Engineer: An arginine on a helix of our target, a DUF5943 domain-containing protein from Actinomycetes, sits cupped by the backbone of a 68-residue minibinder.

The target is MQNDGTRAELPVPVEVEDNTGRWMVDGLPMVLVPQHLITNSLAALEDRLGAESMEVFRASGNRSARQWCAHESARLDLSGAAVLRHYLDRLSRRGWGQFTIDEFDEETGHCRIRVAHSALISGRDVARSCYVFEGWLQGALEFIGPTLTNSSPLTIQETHCAINGDEACVFASN

The starting binder is SRIDDLLRRLMRLLKRLYTSDDENASAVLFVNDNDDDDDDDVVVVVIVEGSKDKELTRQIFDTVAEIN

The two are predicted to dock like this:
């Protein structure tokens, strides 16, 4: 082949520990899993427990997002909107979907965020299937909020979902 | 059902973990529910990390064992 030297680039920096083979991304041990491992677990719990399981995943996502944002804020000396942009960039690069910020008020934290090609809606027919993302976004906003000049507690919720025929999943603060 | 009740208990225990003051505590949950019409086979995998609450962690693992 005239090999054009095209090299595959990973969408996120990955370090592999030589003696163990562990994958490290942003200082965290990671594994690659198929999307259906996640979506099948969500579907199984939804089928058996209904809305009760959704709240647990919102709480889990909140905790995870706050931990991640705190770690990255300290590591990269980020604050405010820069933390949110970094988090959404990494979620996008890790394959969860294409996250973009439509609006973000840097004084209050009020925002609208959209997710195209969400990994969480493929093969599913449950309305509001993106409650995991609600948790993640809520946790990020709760981390950022105390650093803003005119913030009060916000609640972010999915207002449009591609599973219902909308163009993308849209999340908006109150 | 008994499995549904155990799963609800597991969810409540995990919620306690996620909302506790122990900010380093986390858990990962995977569920495999066999959709065979005549069988109610549920397999649950839970990984708990960083928790300092050993009693809560024990209750989580005991509940997982009852499900499996």
């Amino acid at each position: 082949m005239q090999n054009d030297g095209t090299r595959a680039e990973l969408p996120v920096p990955v370090e592999v520990e030589d003696n163990t083979g562990r994958w490290m991304v942003d200082g965290l041990p990671m594994v690659l899993v198929p999307q259906h491992l996640i979506t099948n677990s969500l579907a199984a719990l939804e089928d058996r427990l209904g809305a009760e399981s959704m709240e647990v995943f919102r709480a889990s996502g909140n905790r995870s997002a706050r931990q991640w944002c705190a770690h990255e804020s300290a590591r990269l000396d980020l604050s405010g909107a820069a933390v949110l942009r970094h988090y959404l960039d990494r979620l996008s690069r890790r394959g969860w979907g294409q996250f973009t910020i439509d609006e973000f008020d840097e004084e209050t934290g009020h925002c609208r965020i959209r997710v195209a090609h969400s990994a969480l809606i493929s093969g599913r027919d449950v309305a509001r299937s993106c409650y995991v993302f609600e948790g993640w976004l809520q946790g990020a906003l709760e981390f950022i909020g105390p650093t803003l000049t005119n913030s009060s507690p916000l609640t972010i919720q999915e207002t449009h979902c591609a599973i219902n025929g909308d163009e993308a999943c849209v999340f908006a603060s109150n | 059902s008994r499995i549904d009740d155990l799963l609800r208990r597991l969810m409540r225990l995990l919620k306690r973990l996620y909302t506790s003051d122990d900010e380093n505590a986390s858990a990962v949950l995977f569920v495999n529910d066999n959709d065979d019409d005549d069988d109610d086979d549920v397999v649950v995998v839970v990984i708990v990390e960083g928790s300092k609450d050993k009693e809560l962690t024990r209750q989580i693992f005991d509940t997982v064992a009852e499900i499996n």

Analyst: That is target R63. All structures and binding effects here are computed, so they are plausible guesses rather than measurements.

Engineer: The first binder mutant has R to Q at position 8 and D to S at position 40. R8, on helix 1, touches target L49 and salt-bridges E52; loop residue D40 has no steady partner. Which is predicted to bind more strongly, mutant or baseline?

Analyst: The baseline, our starting design. The mutant has no reliable placement, perhaps because neutral glutamine cannot keep the salt bridge.

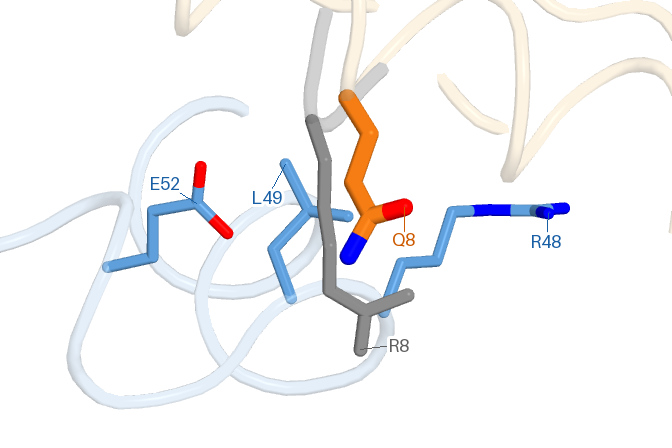
R to Q at position 8 near target L49 and E52, with the old side chain gray, the new orange and the target blue. Only one of the repeated predictions is pictured each time, with dashes for its possible hydrogen bonds; the text counts only contacts that most of the models share.

Engineer: Take L to T at position 17 and F to L at position 30. L17's backbone hydrogen-bonds to target R63; F30, on strand 1, rests against target L37. Does predicted affinity improve?

Analyst: No, it drops, and the pose is uncertain. Threonine retains the backbone carbonyl but may destabilize the helix, while leucine offers less surface than phenylalanine.

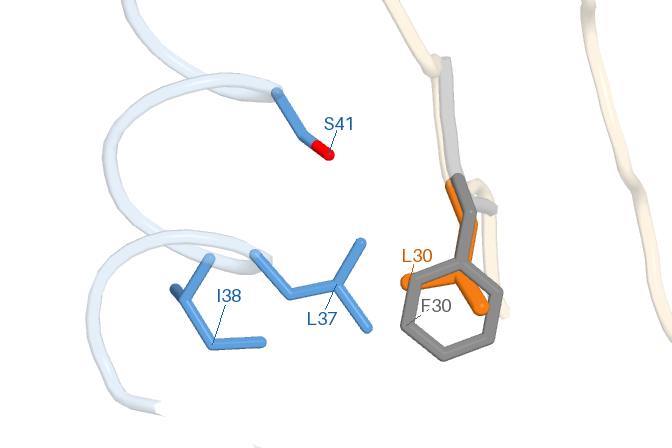
F to L at position 30, near target L37 and I38.

Engineer: What would you expect from L to G at position 7, V to I at 31, D to E at 40 and V to N at 42? L7 meets target L49, V31 meets S41 and L45, and V42 grazes R48.

Analyst: Weaker binding is predicted, with no settled pose. Glycine may loosen helix 1 and uncover target L49, though no edit is isolated.

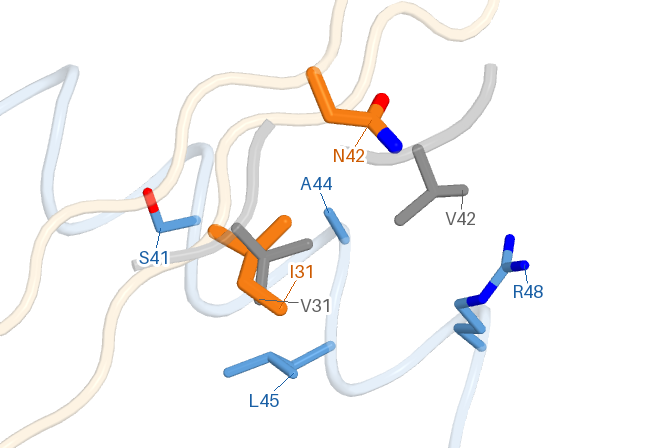
V to I at position 31 and V to N at 42, near target S41, L45 and R48.

Engineer: Next come I to Y at position 3, S to K at 20, F to N at 30 and D to W at 33. I3 skims target R48, S20's backbone bonds to R63, F30 covers L37, and D33 touches A44 and salt-bridges R48. What is the expected impact?

Analyst: Most likely negative, and the predicted placement is unreliable. Losing both a hydrophobic contact and a charge pair could explain it.

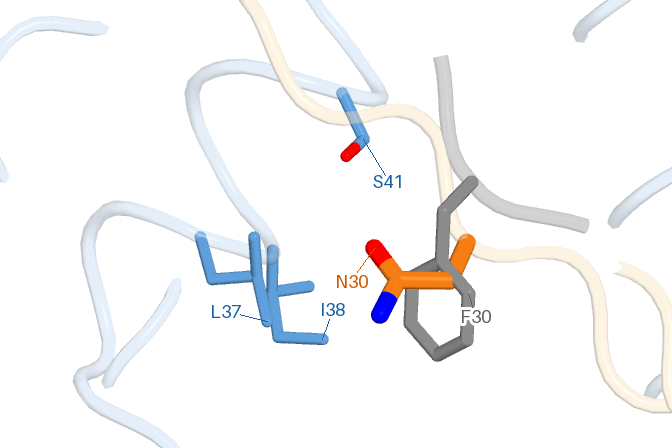
F to N at position 30, near target L37 and I38.

Engineer: Rank L to M at position 7, beside target L49, with D to P at 33, beside target R48, against the baseline.

Analyst: The baseline is predicted to bind more strongly. The mutant's contacts are uncertain, but proline removes the charge and may distort strand 1.

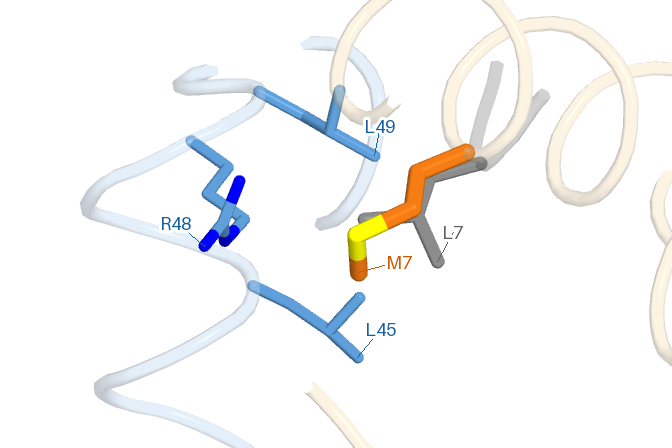
L to M at position 7, near target L45 and L49.

Engineer: Do M to R at position 11 and R to M at 12 improve predicted affinity? M11 lies against target L45, L49 and V56; R12 brushes E52.

Analyst: No, it falls, and no clear pose emerges. Arginine presumably puts a charge into a hydrophobic patch.

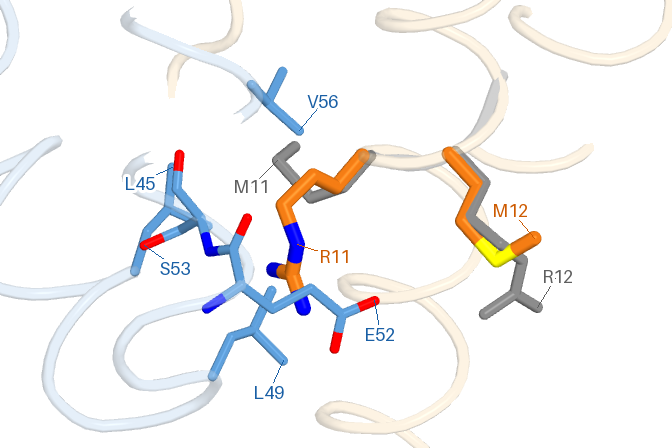
M to R at position 11 and R to M at 12, overlaid on the earlier pose near target L45, L49, E52 and V56.

Engineer: What should Y to F at position 18 and S to N at 26 do? Y18 touches target V56, A59 and S60, its backbone bonding to R63; S26 hardly reaches Q67.

Analyst: Greatly strengthen predicted binding, making this the baseline. F18 keeps those contacts and also leans on R63. N26 lies against target R63 and Q67 and hydrogen-bonds to S64 and Q67, while binder N24's backbone gains a bond to Q67. The longer amide plausibly reaches where serine cannot, but the edits share the credit.

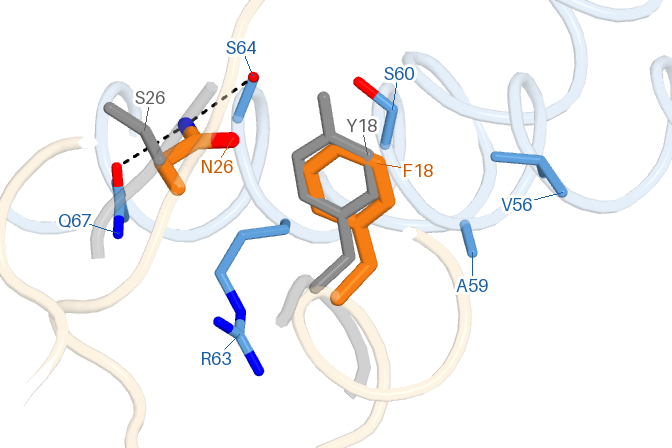
Y to F at position 18 and S to N at 26, near target V56, R63, S64 and Q67.

Engineer: Now K to L at position 15 and N to E at 24. K15 grazes target E55 and V56; N24 has that backbone bond. Which design is expected to be stronger?

Analyst: The mutant, by prediction, and it becomes the baseline. L15 settles against target V56 while E24 keeps the backbone bond, so added hydrophobic contact is a plausible reason.

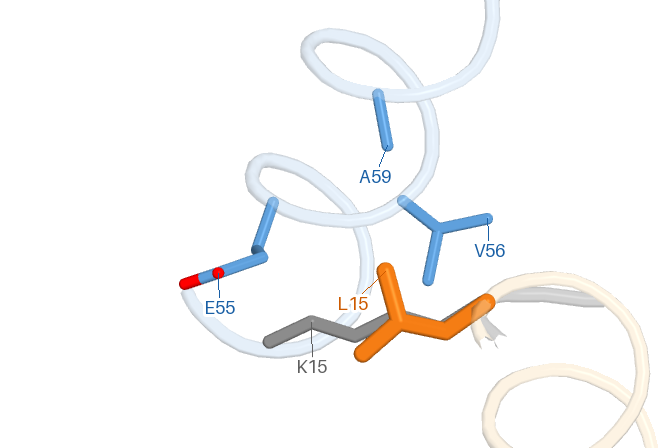
K to L at position 15, near target E55 and V56.

Engineer: Consider S to D at position 1, D to W at 4, L to R at 7 and L to V at 17. S1 brushes target R48, D4 salt-bridges it, L7 meets L49, and L17's backbone bonds to R63. Does modelled affinity rise?

Analyst: No, it drops sharply, with no dependable pose. Removing an acid and adding a positive charge near target R48 may be costly.

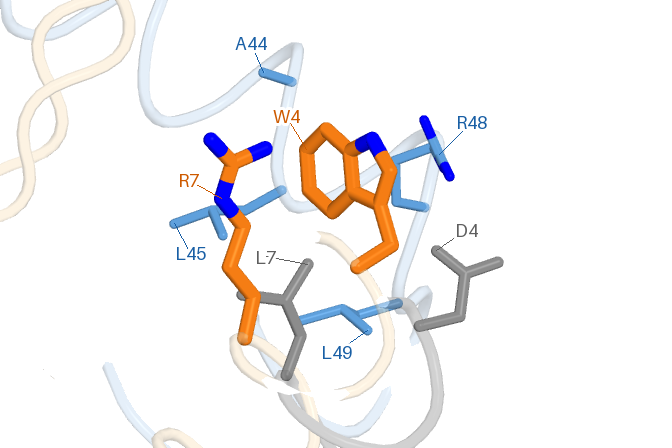
D to W at position 4 and L to R at 7, near target R48 and L49.

Engineer: What do you expect of L to A at position 7, M to S at 11, L to F at 14 and A to L at 27? L7 touches target L49, and M11 touches L45, S53 and V56. Binder L14 and A27 skim target V56 and S60, respectively.

Analyst: Predicted binding is much weaker, and the placement is unresolved. The shorter side chains likely leave the target's leucines uncovered.

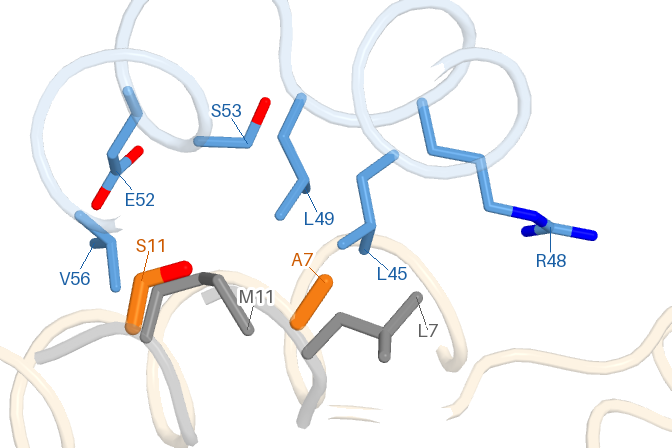
M to S at position 11 and L to A at 7, overlaid on the earlier pose near target L45, L49 and V56.

Engineer: How would you describe F to Y at position 18, E to D at 24, N to S at 26 and V to T at 43? F18 touches target V56, A59, S60 and R63; E24 bonds to Q67, and N26 to S64 and Q67. V43 lacks a steady partner.

Analyst: Strongly negative for predicted binding. Y18 gains a hydrogen bond to target S60, but D24 and S26 lose their bonds, which probably outweighs it.

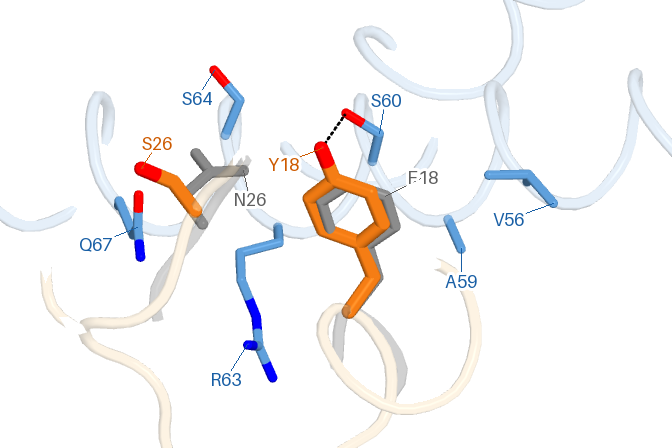
F to Y at position 18 and N to S at 26, near target S60, S64 and Q67.

Engineer: Rank L to A at position 14 with D to N at 33 against the baseline. L14 grazes target V56; D33 salt-bridges R48.

Analyst: The baseline is predicted to bind far more strongly. A14 still grazes V56, while N33 only hydrogen-bonds to R48. The lost charge may matter, though alanine could also loosen the binder's fold.

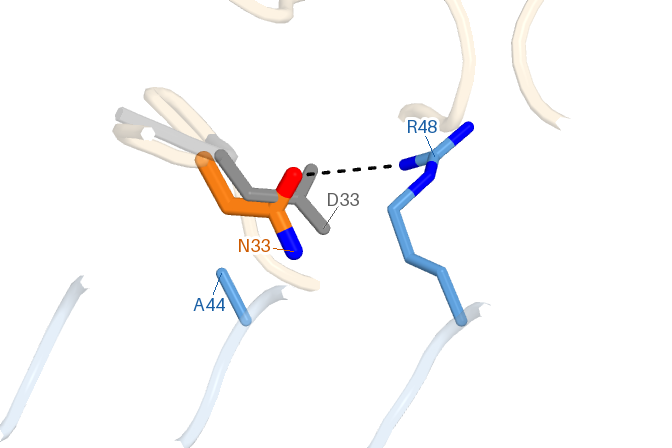
D to N at position 33, near target A44 and R48.

Engineer: Do L to K at position 15 and F to I at 18 improve predicted affinity? Both old residues touch target V56, and F18 also meets A59, S60 and R63.

Analyst: No, it declines. K15 only brushes V56, and I18 stops resting on V56 and R63. Binder L14 picks up V56 and N26 bonds to S60 instead of Q67, but binder M11 and R12 lose target L45 and E52. Poorer hydrophobic coverage seems responsible.

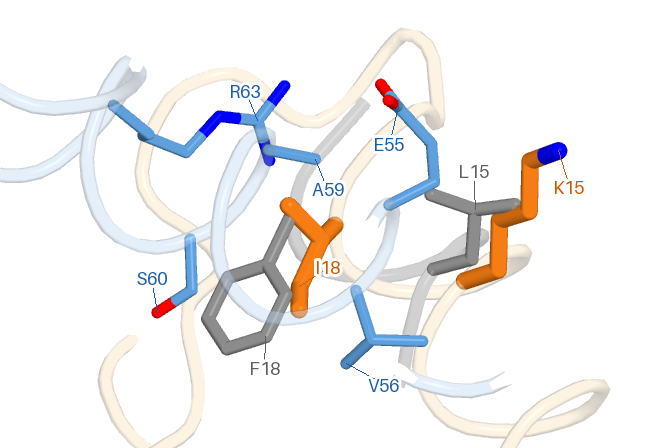
F to I at position 18 and L to K at 15, near target V56 and R63.

Engineer: What might L to I at position 29, N to F at 32, D to G at 35 and D to P at 39 do? L29 touches target F57; the others have no lasting contact.

Analyst: They are expected to strengthen binding, and this becomes the baseline. I29 keeps target F57, F32 reaches L37, G35 skims R48, and P39's backbone bonds to R48. Extra hydrophobic cover and a reshaped loop may both help.

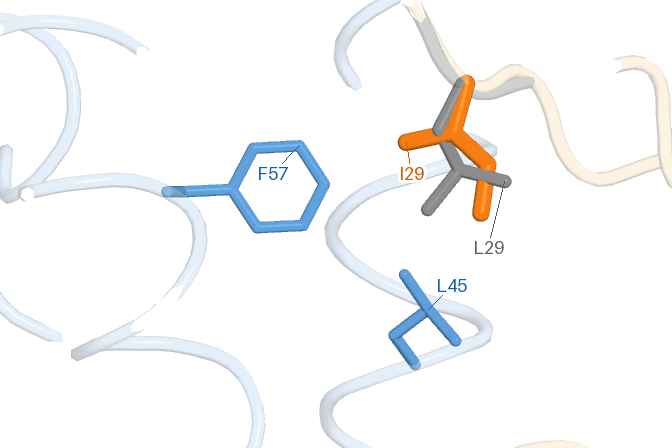
L to I at position 29, near target L45 and F57.

Engineer: What is the impact of L to N at position 7 and M to F at 11? L7 meets target L49; M11 meets L45, S53 and V56.

Analyst: Very negative in the prediction, with no trustworthy pose. Asparagine is probably too polar here, and a rigid ring may not fit where methionine bends.

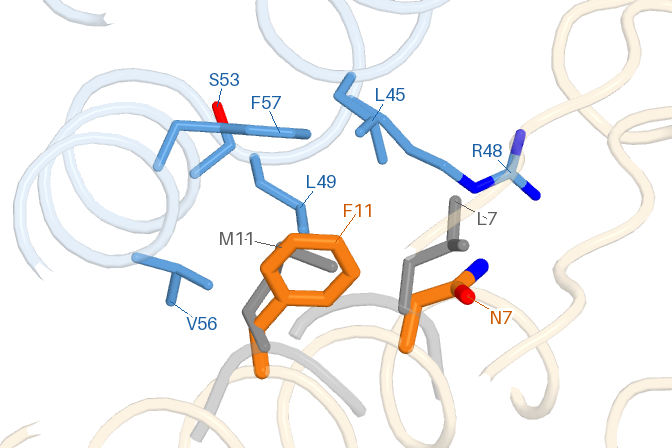
M to F at position 11 and L to N at 7, near target L45, L49 and V56.

Engineer: Take D to Y at position 22, A to P at 25, V to I at 31 and D to E at 33. D22's backbone bonds to target R63, and A25's to R63 and Q67. V31 touches target S41, A44 and L45; D33 meets A44 and R48. Which design ranks higher?

Analyst: The baseline, with far stronger predicted binding. E33 keeps the salt bridge, but it and I31 lose target A44. Binder positions 17, 22, 23 and 25 lose their backbone bonds to target R63 or Q67, suggesting a distorted loop.

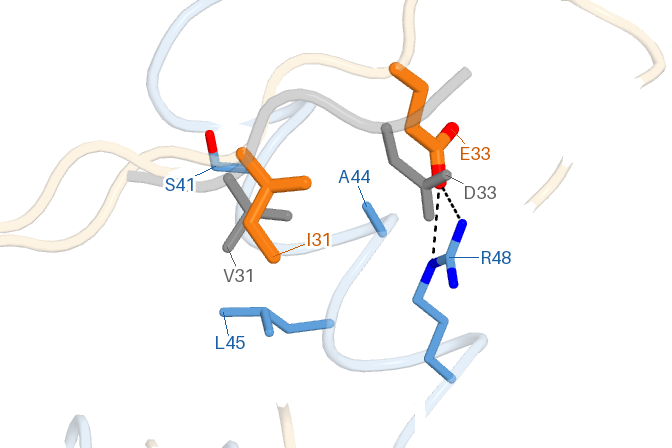
V to I at position 31 and D to E at 33, near target S41, A44, L45 and R48.

Engineer: Which design is best overall?

Analyst: The current baseline, carrying L15, F18, E24, N26, I29, F32, G35 and P39. Its interface is confidently modelled, and it is predicted to bind far better than the start.

Its sequence is SRIDDLLRRLMRLLLRLFTSDDEEANAVIFVFDNGDDDPDDVVVVVIVEGSKDKELTRQIFDTVAEIN

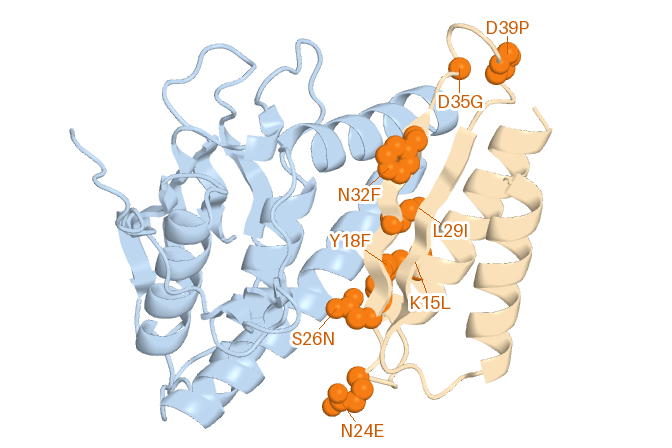
The final complex, with the target pale blue, the binder pale orange and side chains that differ from the start as orange spheres.

Engineer: What does this target want from a binder?

Analyst: The predictions favor hydrophobic binder residues L7, M11, L15 and F18 along target L45, L49 and V56, and a nonpolar strand at positions 29 to 32 across target L37, L45 and F57. They favor aspartates at 4 and 33 for target R48, arginine at 8 for target E52, asparagine at 26 for target S64 and Q67, and a loop that offers its backbone to target R63.

They disfavor tiny or polar residues at 7 and 11, loss of the salt bridges, and proline at 25 or 33. Since every mutant combines edits, each single-position preference remains an inference.